# A helical minibinder against adenosylcobinamide kinase

An arginine projects from a helix of the target, adenosylcobinamide kinase, into a cluster of charged side chains on an 81-residue minibinder. Every structure and binding effect described here is a computational prediction, not a measurement.

Target sequence: MKVLITGGVRSGKSSFAEKLATSFGEKVVYVATATAGDEEMRERIAKHQSRRPPNWVTVEEPVNLRDVLLTARGDAVLVDCLTLWVTNLLLKEEDVVGKAYEVVEIFPRITVPLIFVTNEVGSGIVPDNPLARKFRDVAGLVNQVFAKYCDEVYLTVAGIPVKIKGVN

Starting binder: GKTRKELMEEMVENAKKLLKKTDDPIAIFVLTEIIEYVQAAIDLAGDDISEEDFDEVEDFYKGHMEVVKKYLERLEKKKNQ

That arginine is target R44, which forms a basic patch with K47 and R51 opposite binder helix 3. Binder helix 2 runs from the target's hydrophobic L90, L91 and F135, past R136, to the loop bearing V9 and R10. Each round makes changes in the running best, initially the starting binder.

## Helix 3 and the target loops

Round 1 tries D43->E/D59->E. Set against the running best, its predicted affinity comes out about even, and neither change is kept. Binder position 43 has no stable contact in either form. The longer E59 still rests on target H48, but loses its hydrogen bond there and its salt bridge to target R44, and approaches the target's acidic D80. A new hydrogen bond from binder E56 to target S14 may compensate.

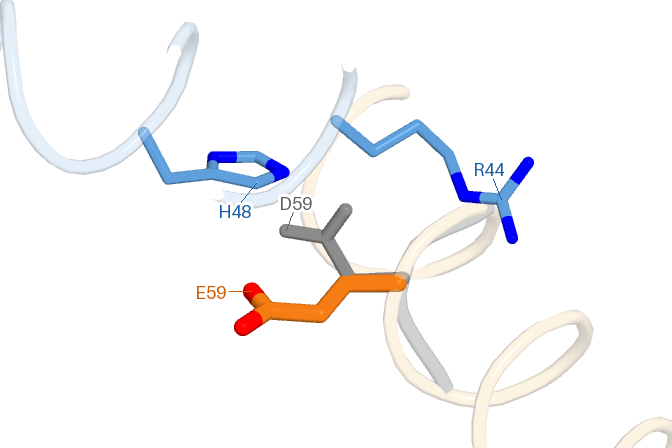
D59->E beside target R44 and H48, with the old side chain gray, the new one orange and target residues blue. The close-ups each come from a single predicted structure, whose polar contacts are dashed; only those that persist from model to model count as bonds in the text.

Round 2 carries F60->R/E66->Y; predicted affinity flag: down. Binder F60 only grazes target T83 and N119, while binder E66 hydrogen-bonds to the backbone of target G37 and lies against M41. The variant cannot be placed reliably, so no new contacts are available to explain the loss.

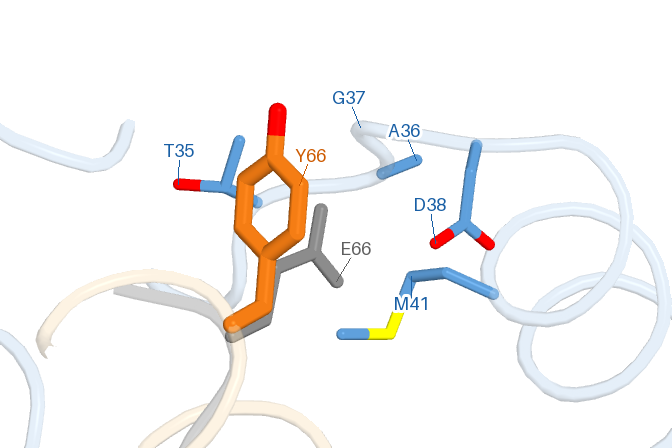
E66->Y near target T35, A36, G37, D38 and M41.

Should the binder carry I28->R/E56->I, as in round 3, its predicted affinity falls steeply. Binder I28 sits at the fringe near target N129, and binder E56 pairs with target K13. Isoleucine cannot form that salt bridge, a plausible cost, but the variant's pose is uncertain and either change could be responsible.

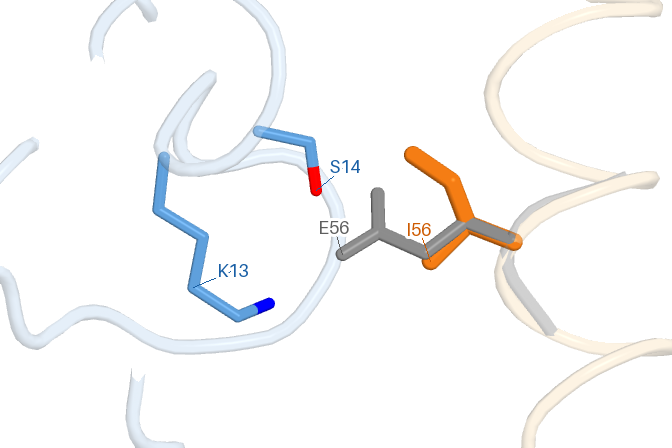
E56->I near target K13 and S14, with the variant laid onto the earlier design's pose.

Round 4 builds A40->E/E66->S from the running best. It is predicted to be the stronger binder, and both changes carry forward. Binder E40 reaches target V9, where alanine makes no lasting contact. Binder S66 gives up the hydrogen bond to target G37 but removes a negative charge beside target D38. Added packing, reduced repulsion or both may account for the gain.

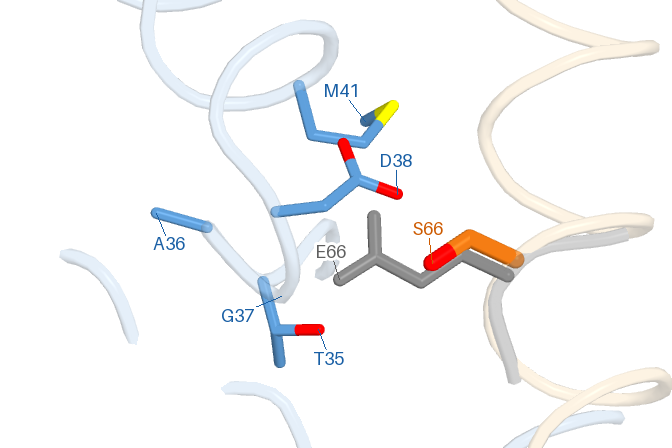
E66->S beside target G37, D38 and M41.

Round 5 puts F60->N/K70->Q in the binder: by prediction, a poorer binder than the running best. N60 keeps only a faint touch on target N119. Binder K70 lies against target G37, which glutamine scarcely reaches. Looser packing on this loop may matter, as may the loss of the aromatic ring.

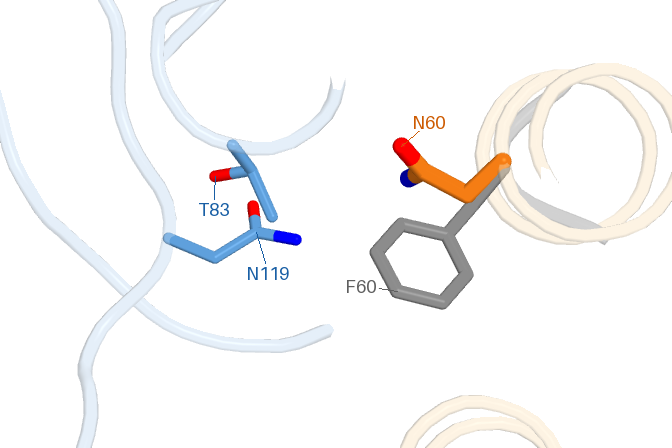
F60->N with target T83 and N119.

## The charged surfaces around target R44 and R136

In round 6, the computed affinity of D55->T/D59->N comes out behind the running best. Both binder aspartates form salt bridges with target R44, and D55 also pairs with target K47. T55 hardly reaches the arginine, and N59 offers it only a hydrogen bond. Neutral side chains appear to be poor substitutes for acids against so positive a surface.

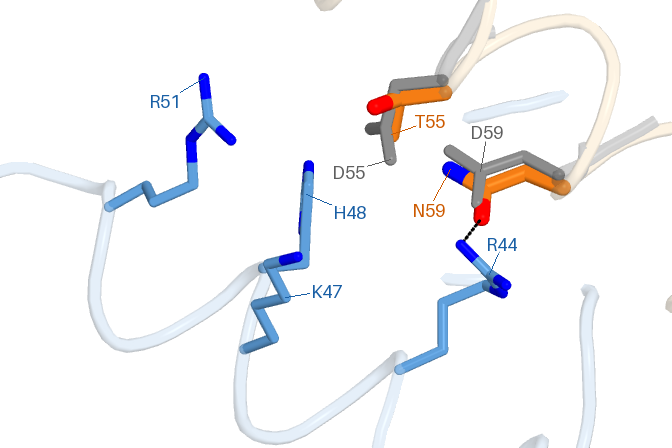
D55->T/D59->N facing target R44, K47, H48 and R51.

Round 7 carries E33->L/F60->N; predicted affinity flag: sharply down. Binder E33 trades its salt bridge with target R136 for glancing leucine contacts with target T83 and T87. Binder N60 again just brushes target N119. The drop exceeds that of round 5, which shares F60->N, suggesting that a hydrophobic residue is unwelcome at 33, though that change is not tested alone.

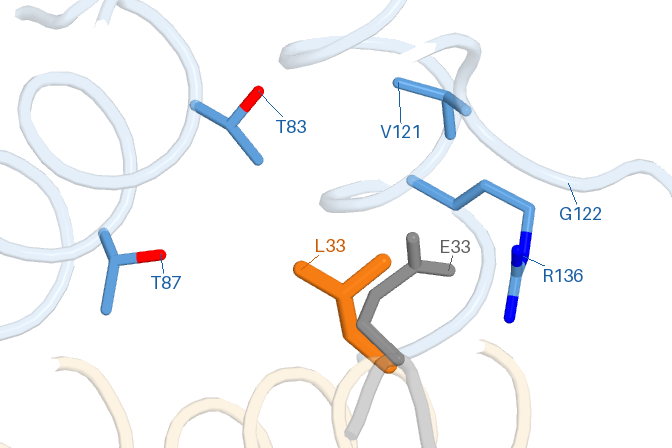
E33->L among target T83, T87, V121, G122 and R136.

With D23->L/E40->H in round 8, the binder's affinity is expected to fall. Position 23, in a binder loop, goes from no stable contact to a marginal one with target N129. Histidine at 40 loses most of the packing on target V9, consistent with that contact having helped in round 4.

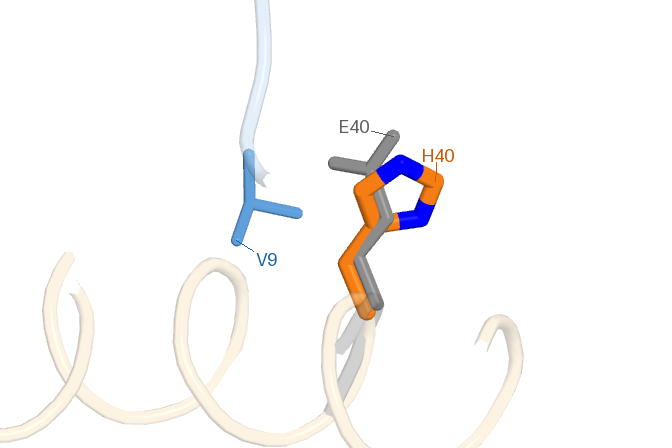
E40->H next to target V9.

Round 9 makes the E58->K/K62->F variant. It is modelled as the stronger binder and becomes the running best. Binder position 58 loses its salt bridge to target R44 and now puts a positive charge near R44 and K47, while still packing on the arginine. Binder position 62 loses its salt bridge to target E40, but the phenylalanine lies against target E40 and R44. An aromatic face suits arginine's flat, charged group, and removing K62 relieves a repulsion there, which may outweigh the lost pairs.

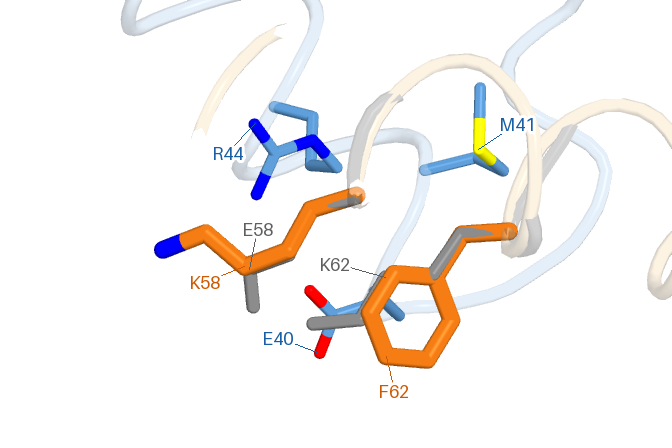
E58->K/K62->F with target E40, M41 and R44.

In round 10, the predicted affinity of E36->F/D59->E comes out far behind the running best. Binder E36 pairs with target R136 and hydrogen-bonds to the backbone of I125; phenylalanine only rests on target S123 and G124. Binder E59 again gives up target R44. Nearby, binder E33 and D55 lose their bridges to target R136 and R44, respectively. A new bridge from binder E51 to target R51 seems too little in return.

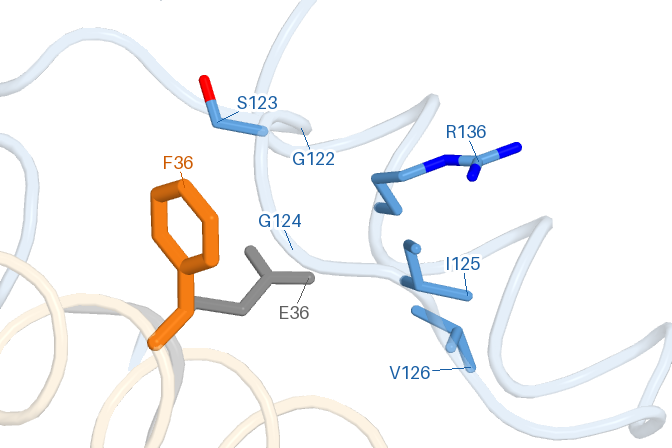
E36->F beside the target loop from G122 to V126, and R136.

Round 11 carries E36->W/H64->I; predicted affinity flag: far down. Tryptophan covers target G124 and I125 without the glutamate's polar bonds, and binder E33 again parts from target R136. Binder I64 still touches target L84 and T87 but cannot hydrogen-bond to the threonine. Binder F60 gains packing, while S66 loses a hydrogen bond to target D38. Hydrophobic contact apparently does not replace these polar links.

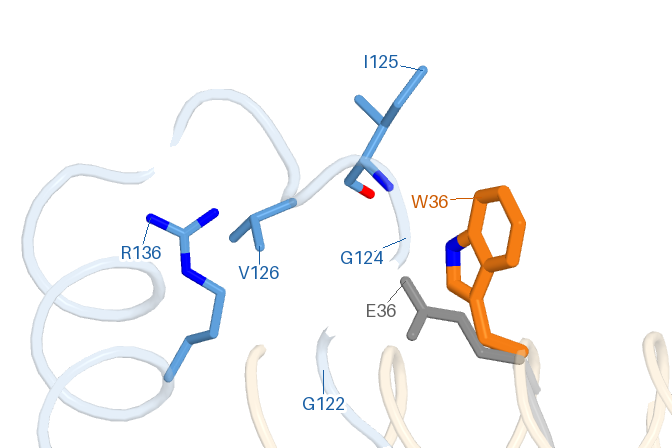
E36->W with target G122, G124, I125, V126 and R136.

Should the binder take E33->D/L44->Q, as in round 12, its predicted affinity holds roughly steady, and the running best stays. The shorter D33 loses the bridge to target R136, and binder position 44 loses a backbone hydrogen bond with target R10. Binder H64 gains contact with target T83. The contacts do not fully explain the tie, but beside round 7 it suggests that staying acidic or polar at 33 matters more than the bridge itself.

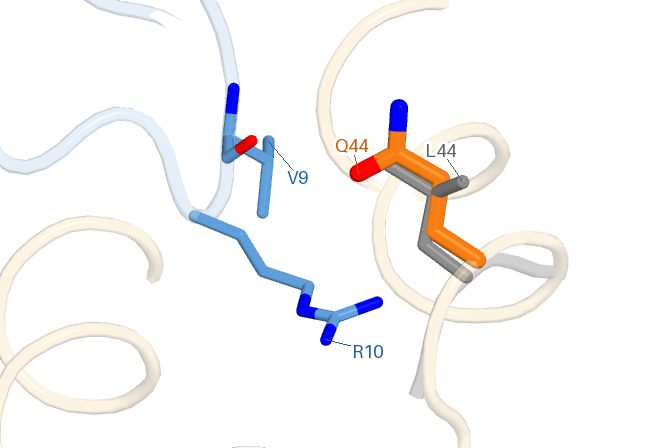
L44->Q near target V9 and R10.

Round 13 builds A45->M/F62->K, which is predicted to be the weaker binder. Binder M45 adds target V9 to its contact with R10, and binder K62 recovers its bridge to target E40. However, binder D53 loses its bridge to target R10, and S66 its hydrogen bond to target D38. The result fits a preference for phenylalanine at 62, though the bulkier methionine may share the cost.

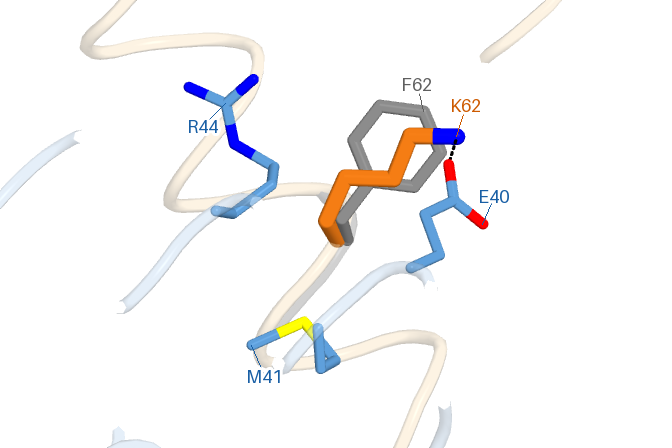
F62->K against target E40, M41 and R44.

Round 14 puts E36->I/D59->Y in the binder: expected to bind less well than the running best. I36 keeps only packing on target I125. Y59 spreads across target A34, M41, R44, I45 and H48, and binder E56 gains a hydrogen bond to that histidine. Yet both replaced acids lose their salt bridges, and binder E33 and D55 lose theirs to target R136 and R44. Broader packing seems not to repay the missing charge pairs.

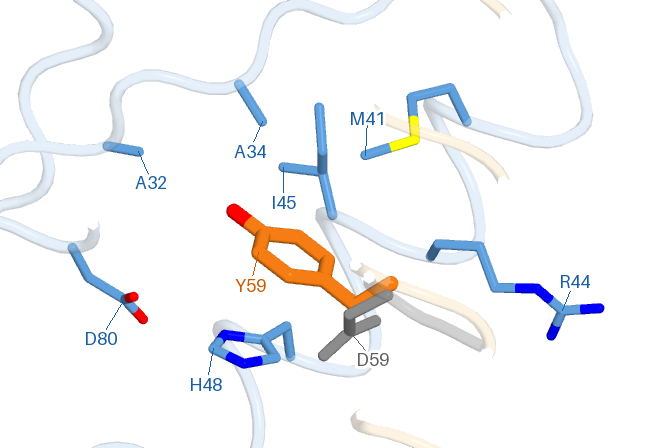
D59->Y among target A34, M41, R44, I45 and H48.

## The hydrophobic patch around target L91 and F135

In round 15, the predicted affinity of F29->Y/V67->P/V68->L comes out ahead, and the variant becomes the running best. Binder Y29 keeps the ring's contacts with target L90, A132, F135 and R136. Binder P67 stays on target L91, and L68 now packs against that leucine, which V68 only skims. This longer reach is a plausible source of the gain, but the changes are not separated, and proline usually strains a helix.

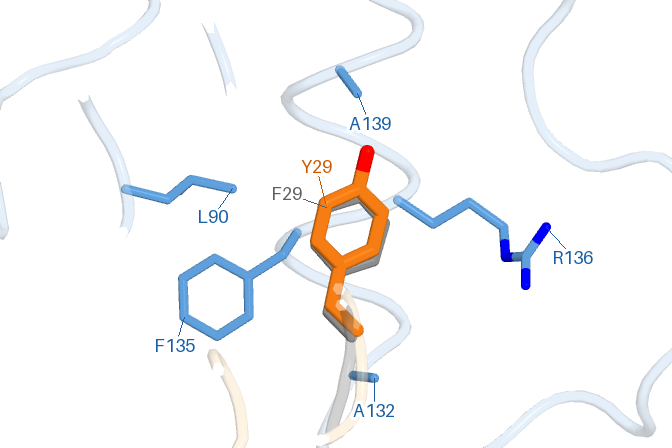
F29->Y with target L90, A132, F135, R136 and A139.

Round 16 carries P25->V/V30->F; predicted affinity flag: steeply down. Binder position 25 keeps target L131 but exchanges F135 for N129. Binder F30 extends beyond target T87 to L90 and L91. Meanwhile binder I26 and Y29 lose target L90, and binder I28 loses target N129. The large ring may crowd its neighbours off a surface they already fit.

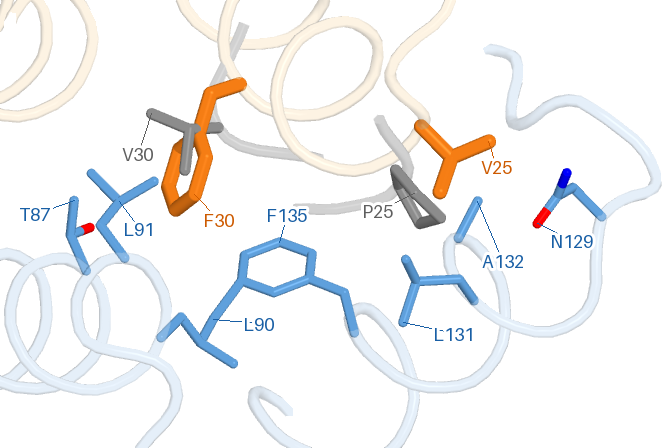
P25->V/V30->F facing target T87, L90, L91, N129, L131 and F135.

With I28->M/H64->E in round 17, affinity is predicted to fall a long way. In the running best, I28 nestles against target N129, L131 and A132, while H64 lies on target L84 and hydrogen-bonds to T87. The variant has no dependable pose, so the cause is open. Burying a negative charge beside the target leucine is one possibility.

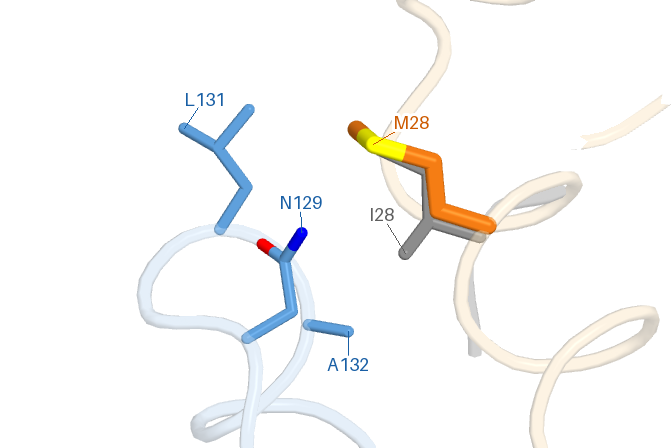
I28->M near target N129, L131 and A132, with the variant laid onto the earlier design's pose.

## The whole interface

The best design overall comes from round 15 and is predicted to bind far better than the start. It carries F29->Y/A40->E/E58->K/K62->F/E66->S/V67->P/V68->L, and its interface is modelled with confidence.

Final binder: GKTRKELMEEMVENAKKLLKKTDDPIAIYVLTEIIEYVQEAIDLAGDDISEEDFDEVKDFYFGHMSPLKKYLERLEKKKNQ

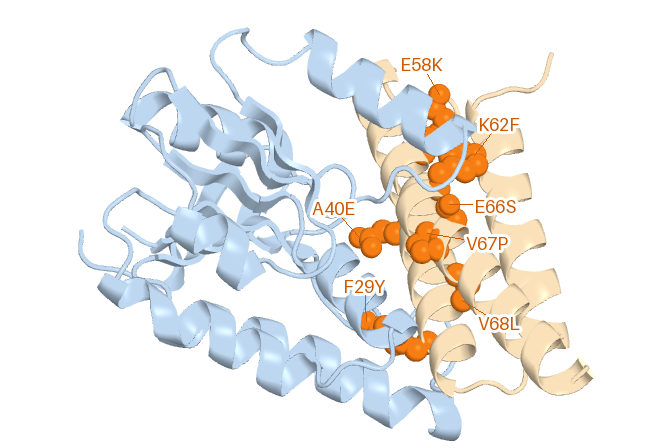
The final complex, with the target pale blue, the binder pale orange and side chains that differ from the start as orange spheres.

The predictions favor acids opposite the target's arginines: binder D55 and D59 at target R44, and binder E33 and E36 at target R136. Swapping one acid for the other can be tolerated at 33 or 59, whereas every variant with a hydrophobic residue at 36 fares worse. Not every salt bridge is needed, since binder K58 with aromatic F62 is preferred to the original pair.

On the hydrophobic patch, they favor a close fit from binder P25, I26, I28, an aromatic ring at 29, a small V30 and L68, with H64 supplying a hydrogen bond to target T87. At the loops, they favor binder E40 against target V9, together with a small, neutral S66 beside target D38.

Since all changes come in combination, the cautions are inferences: avoid neutralizing binder 55 and 59 together, placing hydrophobic residues at 33, 36 or 56, replacing H64, or adding bulk at 30.